Q: The target is the UPF0235 protein DCW68_06425 from Alphaproteobacteria, and the binder is a nanobody of 115 residues.
Target sequence: MMFTPTNNGLRFMVKLTPKGRKNALCGTISSPEGGEILKASVTAAPEDGKANEALIRLLSDSWDIPRATFCLTSGATSRLKGLFISGNPQALIGQAEGWPKISPGSKRK
Starting binder sequence: QVQLQESGGGLVQPGGSLRLSCAASGSPVSEGVVGWYRQPPGKQREWVATITRSGKTLYADSVKGRFAISRDNAKNTVYLQMNDLKPEDTAVYYCNAYIKRQLSWGQGTQVTVSS

Here is the predicted structure of the unmutated complex.
Amino acid sequence: MMFTPTNNGLRFMVKLTPKGRKNALCGTISSPEGGEILKASVTAAPEDGKANEALIRLLSDSWDIPRATFCLTSGATSRLKGLFISGNPQALIGQAEGWPKISPGSKRK
Amino acid sequence: QVQLQESGGGLVQPGGSLRLSCAASGSPVSEGVVGWYRQPPGKQREWVATITRSGKTLYADSVKGRFAISRDNAKNTVYLQMNDLKPEDTAVYYCNAYIKRQLSWGQGTQVTVSS
Repeated sequence: MMFTPTNNGLRFMVKLTPKGRKNALCGTISSPEGGEILKASVTAAPEDGKANEALIRLLSDSWDIPRATFCLTSGATSRLKGLFISGNPQALIGQAEGWPKISPGSKRK
Repeated sequence: QVQLQESGGGLVQPGGSLRLSCAASGSPVSEGVVGWYRQPPGKQREWVATITRSGKTLYADSVKGRFAISRDNAKNTVYLQMNDLKPEDTAVYYCNAYIKRQLSWGQGTQVTVSS
């Protein structure tokens, strides 16, 4: 399970590649702790929070969730990012079952 | 419209067990994400456990290993088995379900763990 419920939302981890060829979700990888980490790339450079902002926009667009519900909780200067989505955990988990982990047109092989 | 009715709460000694039931009507629990919240005295409502559409179970750290959520689709009911109960588990327990893009709450059932 990629998401960890809390009292007021979901936590999850993203491994972000800045300065990539496209803005895309790239699937998941296993964490040593037994969870899943979402892989994403953005074209934006890592400086001045630009890659972080592009990641939130990519997630918001990909999952059809307002940008304001996302919050970076860790990893402001790291490729491994902690994120949070505010809301009812049951509703969010139910919605998340339909959220893509791989963007359309992303390389598969 | 989904309606949820909790039962099984009560008074129990520390170390004891209770099983809470959440009976649903209006839609199958198998089509939803169903879980439990609790509101301890004087505190905000907190998440306890969730069972997903696929049957995957998730638990808050404070109850992991002691509580078990399960689903019986034939009875359209979700259960919370609570073992090794502690005074800090005292709360009103609420069933919550997200089915067909609608969020529903039960009325709550009181669990009191008292020495």
Where does the binder sit?

A: Mostly on the target's helical stretch from P89 to E97, with N88 just before it and M1, P5, T6 and N7 near the other end of the chain. Binder residues are numbered straight along the chain, not by an antibody scheme. In CDR1, V33 packs against Q90 and I93. In CDR2, T50 hydrogen-bonds to Q90, R53 forms a salt bridge with E97, and L58 rests on M1 and P5. In CDR3, N96 hydrogen-bonds to N88, Y98 covers Q90, A91, G94 and Q95, and L103 lies against N88. The framework adds Y37 on P89 and W47 at P5, T6 and N7. All of this is computed: the structures are models, and each verdict comes from a structure prediction model's view of the interface, not from an assay.

Q: Take the starting design as the parent. Which is predicted to bind the target more tightly, the parent or the G35H+Y98Q variant?

A: G35, in CDR1, has only slight contact with the target's Q90, while Y98, in CDR3, packs on Q90, A91, G94 and Q95. The parent does, by a large predicted margin, so it stays. The model finds no placement of the variant it can trust, leaving no new contacts to read. Losing the aromatic ring at 98 may matter, but the added bulk at 35 may too, and this pair cannot separate them.

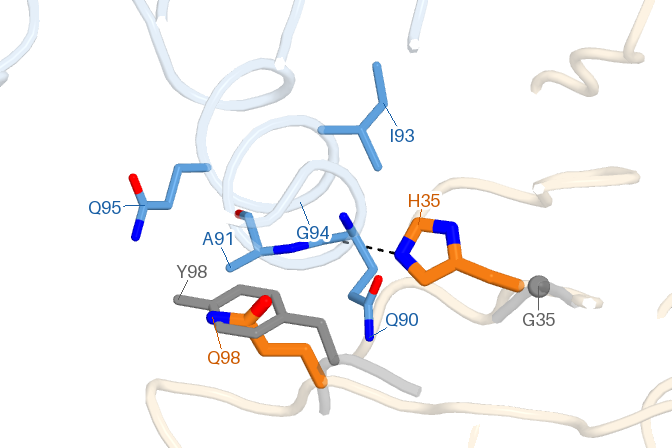
Close-up of G35H and Y98Q, with the old side chains in gray, the new ones in orange and the target's Q90, A91, I93, G94 and Q95 in blue. Only one of the repeated predictions is pictured each time, with dashes for its possible hydrogen bonds; the discussion ignores those that don't recur across predictions.

Q: Next is N96K, alone, in CDR3. How should that variant be ranked against the parent in predicted binding?

A: The parent's N96 hydrogen-bonds to the target's N88. The variant ranks far below the parent in the prediction, and the parent is kept. Again the modelled complex has no dependable arrangement, so the fate of that hydrogen bond is unknown. Lysine is longer than asparagine and positively charged; one or both traits may suit this spot poorly, but that is an inference.

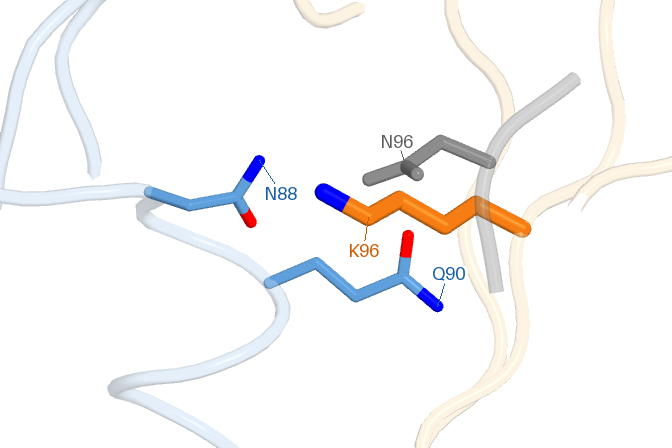
Close-up of N96K near the target's N88 and Q90.

Q: Now two mutations together, T50I+Q102E. What is their predicted effect on binding?

A: T50, in CDR2, hydrogen-bonds to and packs on the target's Q90. Q102, in CDR3, has no steady contact with the target. The effect is favourable: predicted binding improves, and this variant becomes the parent. I50 gives up the hydrogen bond but packs on both P5 and Q90, and N96 now packs on Q90 as well. E102 still touches nothing steadily. A greasy side chain next to a proline is a plausible source of the gain, though the two mutations were not tested apart.

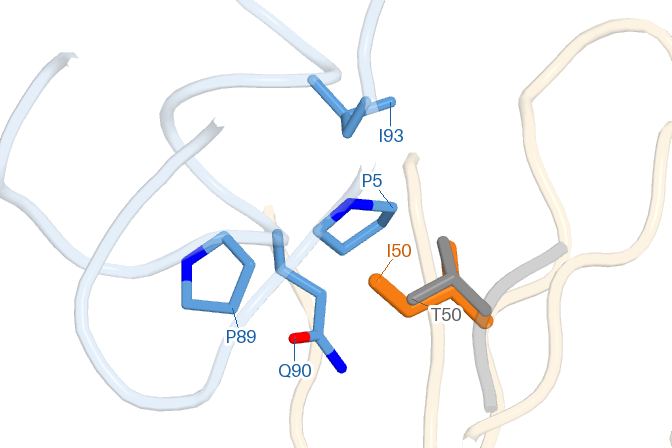
Close-up of T50I beside the target's P5, P89, Q90 and I93.

Q: With R53N+L103I added to that parent, is binding to the target predicted to tighten or loosen?

A: R53, in CDR2, forms a salt bridge with the target's E97 and hydrogen-bonds to the backbone of G94. L103, in CDR3, packs on N88 and A91. It loosens, by the model's account, and the parent is unchanged. N53 has only a faint contact with E97, and I103 keeps N88 but loses A91. Asparagine carries no charge to pair with the acidic E97, which may explain part of the drop; the share due to L103I is unknown.

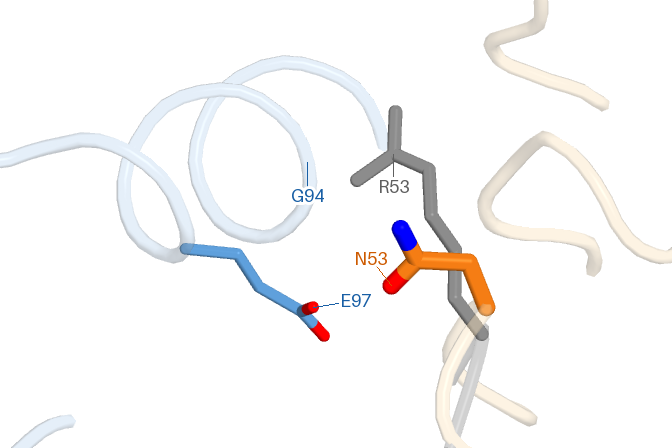
Close-up of R53N near the target's G94 and E97.

Q: Consider V33I+G35W, both in CDR1. Does this pair give the target a stronger predicted partner than the parent?

A: V33 packs on the target's Q90 and I93, and G35 only grazes Q90. No, a much weaker one is predicted, so the parent carries on. The model cannot place the variant reliably. Both mutations add bulk, tryptophan over glycine most of all, and crowding is a reasonable guess. Which of the two does the harm is not resolved.

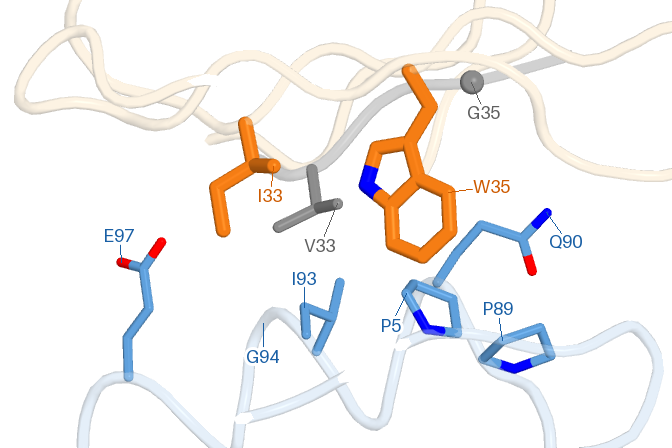
Close-up of V33I and G35W with the target's P5, P89, Q90, I93, G94 and E97.

Q: Back to position 96, this time with N96E. Which is predicted to bind the target more tightly, this variant or the parent?

A: In the current parent, N96 packs on the target's Q90 and hydrogen-bonds to it through its own backbone. The N96E variant does, in the prediction, and it becomes the parent. E96 keeps both of those contacts and adds a hydrogen bond to N88, while Y98 no longer packs on Q90. The extra polar contact with N88 is the likely benefit. Lysine has similar length but the opposite charge, so the sign of the charge may matter here.

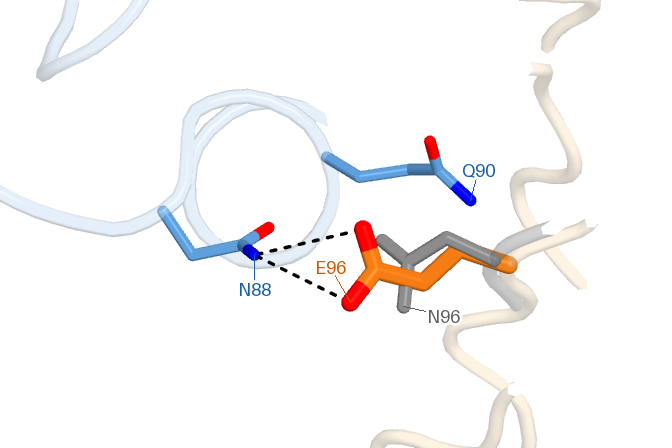
Close-up of N96E near the target's N88 and Q90.

Q: The parent now has isoleucine at 50. How should the I50Q variant be ranked against it in predicted binding?

A: I50 packs on the target's P5 and Q90. The variant is ranked far below the parent, which stays in place. There is no trustworthy modelled pose, so the contacts of Q50 cannot be described. Glutamine is polar where isoleucine is greasy, and bulkier than the original threonine, so it may fit neither role well.

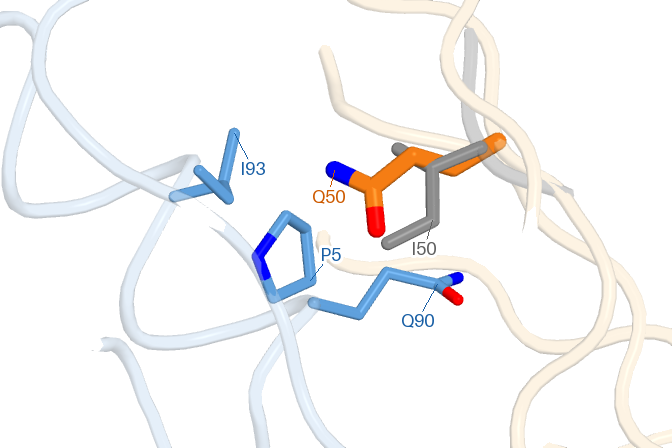
Close-up of I50Q, with the variant laid onto the earlier design's pose, near the target's P5, Q90 and I93.

Q: Y98I changes position 98 by itself. What is its predicted effect on binding?

A: Y98 packs on the target's A91, G94 and Q95 in this parent. The effect is unfavourable: predicted binding suffers badly, and the parent is retained. Once more the model settles on no reliable complex. Isoleucine is greasy but smaller and has no aromatic ring, so greasiness alone does not seem to be enough at this position.

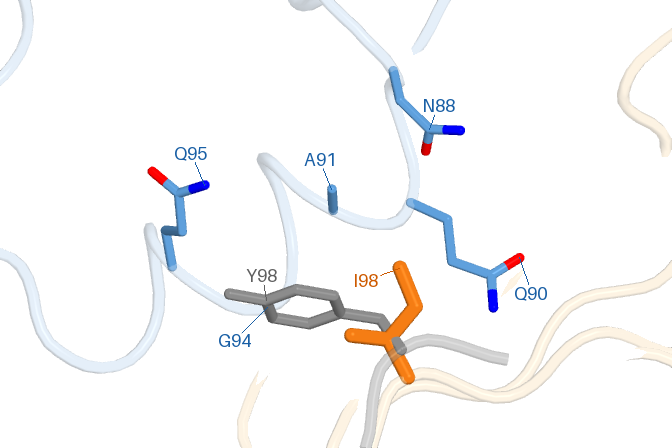
Close-up of Y98I with the target's N88, Q90, A91, G94 and Q95.

Q: K56S is a CDR2 mutation toward the edge of the site. Is binding to the target predicted to tighten or loosen?

A: K56 packs on the target's M1. Seemingly neither: the variant is predicted to be about level with the parent, and the parent is not replaced. S56 has no steady contact with the target. Serine is much shorter than lysine, which fits the loss of contact, and the contact with M1 appears to add little.

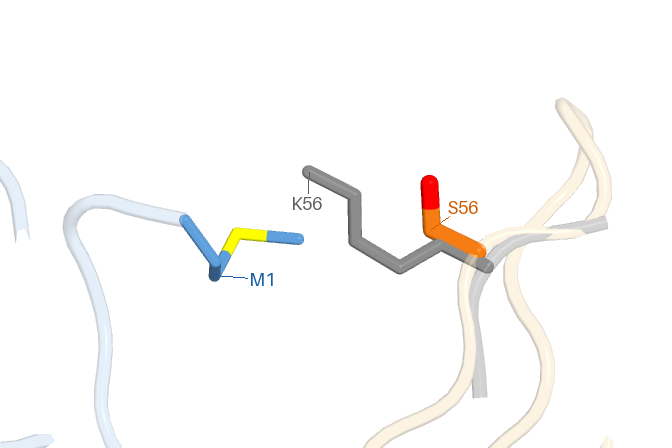
Close-up of K56S near the target's M1.

Q: V33S puts a small polar residue in CDR1. Does it give the target a stronger predicted partner than the parent?

A: V33 packs on the target's Q90, I93 and G94. Yes, a stronger partner is predicted, and the variant becomes the parent. S33 hydrogen-bonds to Q90 through both its side chain and its backbone. Elsewhere, Y37 gains a hydrogen bond to Q90, T52 gains one to E97, and I50 now packs on I93. R53 loses its contacts with G94 and E97, salt bridge included. A small hydroxyl facing a polar glutamine is a sensible match, and the new bonds seem to outweigh what R53 gives up.

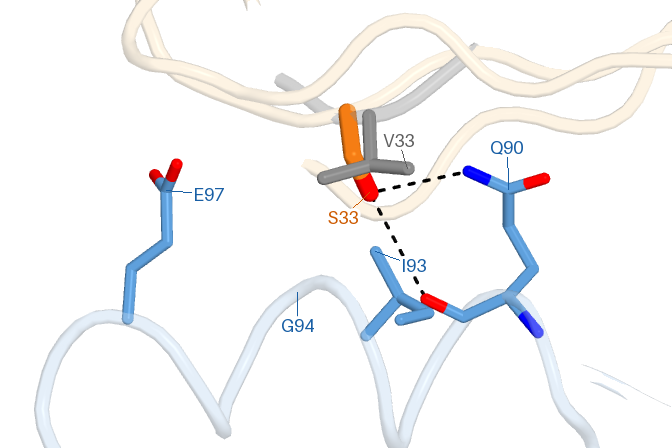
Close-up of V33S with the target's Q90, I93, G94 and E97.

Q: Next to the glutamate at 96 is A97. How should the A97R variant be ranked against the parent in predicted binding?

A: A97, in CDR3, has only marginal contact with the target's Q90. The variant is ranked below the parent, though not drastically, and the parent stands. R97 has the same marginal contact with Q90, so the contacts do not explain the drop.

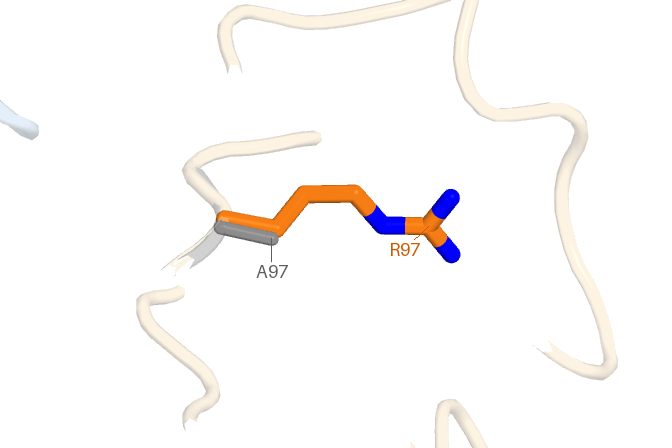
Close-up of A97R, where no target residue is close enough to be drawn.

Q: Y98N tries a polar side chain at 98. Which is predicted to bind the target more tightly, this variant or the parent?

A: In this parent, Y98 again packs on the target's Q90, A91, G94 and Q95. The parent does, by a wide predicted margin, and it remains the reference. The variant has no dependable modelled pose. Asparagine is smaller than tyrosine and has no ring, so it probably cannot cover the same surface.

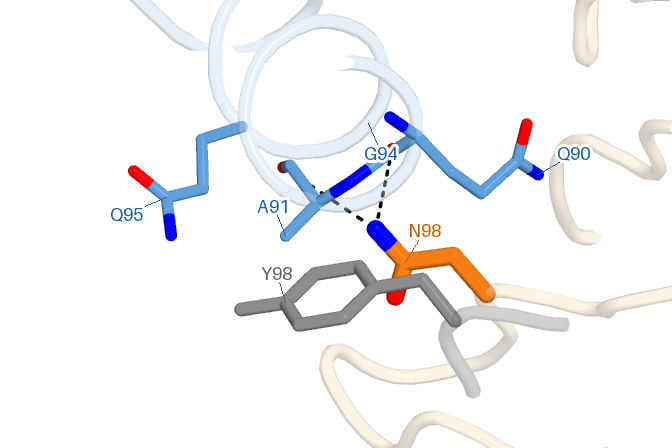
Close-up of Y98N with the target's Q90, A91, G94 and Q95.

Q: And Y98A, which cuts the same side chain down to a methyl group? What is the predicted effect on binding?

A: The residue being replaced has the same four target neighbours, Q90, A91, G94 and Q95. The effect is strongly unfavourable in the prediction, and the parent is kept. The model offers no reliable placement here either. Alanine removes nearly all of the packing surface, which is the simplest explanation.

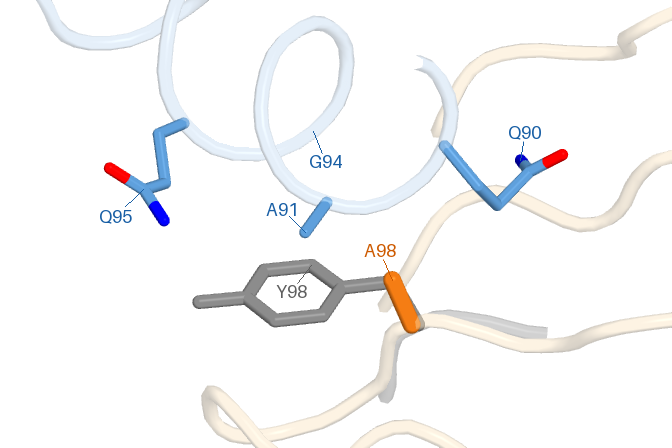
Close-up of Y98A with the target's Q90, A91, G94 and Q95.

Q: I50E places a charge at position 50. Is binding to the target predicted to tighten or loosen?

A: I50 packs on the target's P5 and I93 in this parent. It loosens, and by a lot, according to the model; the parent is unchanged. The binder is also modelled in a different pose, where E50 packs on P66 and R67 and forms a salt bridge with R67. A negative charge is a poor swap for a greasy side chain beside P5 and I93, and the new salt bridge does not appear to make up for leaving that site.

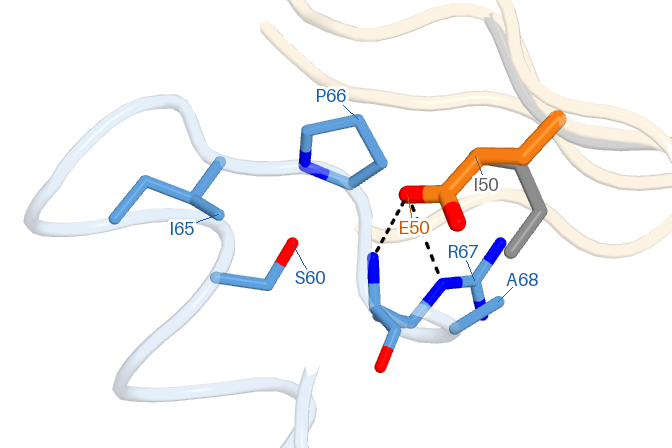
Close-up of I50E, with the old binder laid onto the new pose, near the target's S60, I65, P66, R67 and A68.

Q: E96D+Y98K changes two CDR3 positions at once. Does it give the target a stronger predicted partner than the parent?

A: E96 hydrogen-bonds to the target's N88 and packs on Q90, while Y98 packs on Q90, A91, G94 and Q95. No, a far weaker one is predicted, and the parent holds. No credible pose emerges. Lysine lacks tyrosine's ring, which may be enough to do the damage, but aspartate is also shorter than glutamate, and its effect cannot be judged from this pair.

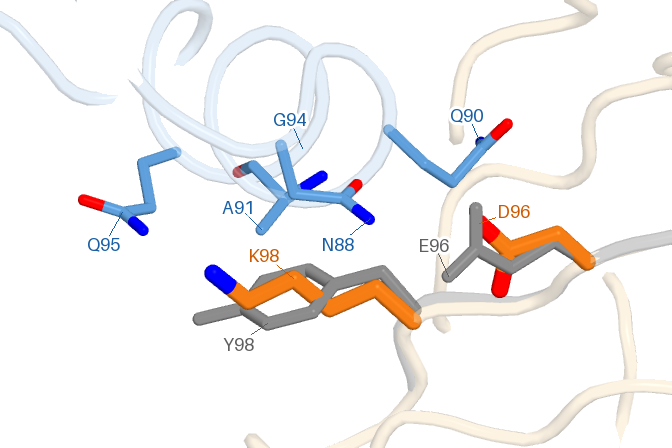
Close-up of E96D and Y98K, with the variant laid onto the earlier design's pose, near the target's N88, Q90, A91, G94 and Q95.

Q: S33Y swaps the serine at 33 for a large aromatic residue that still has a hydroxyl. How should it be ranked against the parent in predicted binding?

A: S33 hydrogen-bonds to the target's Q90 through both side chain and backbone. The variant is ranked far below the parent, which is kept. The model has no firm pose for it. Since tyrosine also carries a hydroxyl, its size is the more likely problem.

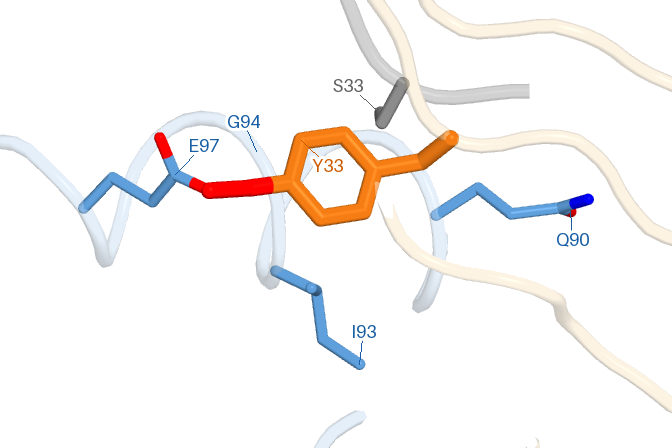
Close-up of S33Y with the target's Q90, I93, G94 and E97.

Q: Which design stands at the end?

A: The parent carrying V33S, T50I, N96E and Q102E, which is predicted to bind far better than the starting design. The model is moderately confident in its interface, and whether it really binds is unknown.
Final binder sequence: QVQLQESGGGLVQPGGSLRLSCAASGSPVSEGSVGWYRQPPGKQREWVAIITRSGKTLYADSVKGRFAISRDNAKNTVYLQMNDLKPEDTAVYYCEAYIKRELSWGQGTQVTVSS

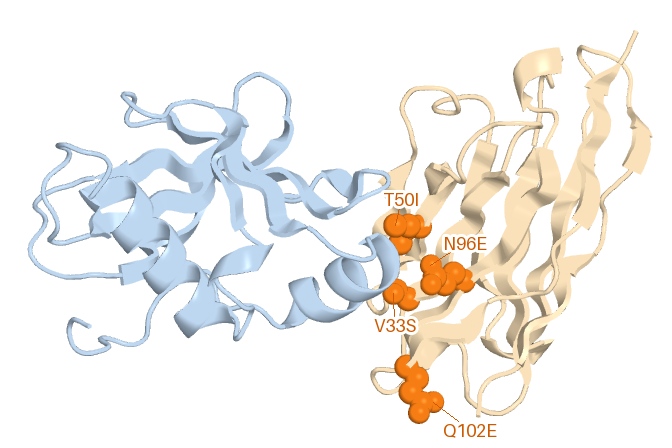
The whole final complex, with the target in pale blue, the binder in pale orange and the side chains that differ from the start as orange spheres.

Q: What does this target want from a binder, then?

A: The predictions favor a binder centred on the target's Q90, with greasy and aromatic contacts around it. Position 98 is the most demanding: tyrosine packs along Q90, A91, G94 and Q95, and isoleucine, asparagine and alanine each fail badly alone. Glutamine and lysine fail too, though only alongside other mutations. Phenylalanine and tryptophan are untested.

Position 33 favors something small that can hydrogen-bond to Q90. Serine is predicted to beat valine, and tyrosine does far worse. Position 50 favors a greasy side chain near P5 and I93; isoleucine arrived together with Q102E, so its own gain is not isolated, but replacing it with glutamine or glutamate is predicted to be very costly. Position 96 favors glutamate, which reaches N88, over asparagine, and lysine is to be avoided.

Other positions teach less. The salt bridge from R53 to E97 looks useful early on, yet the final design is predicted to do better without it. K56 seems free to change. Arginine at 97 is predicted to hurt for no visible reason, and bulk at 35 is suspect but was never tested alone.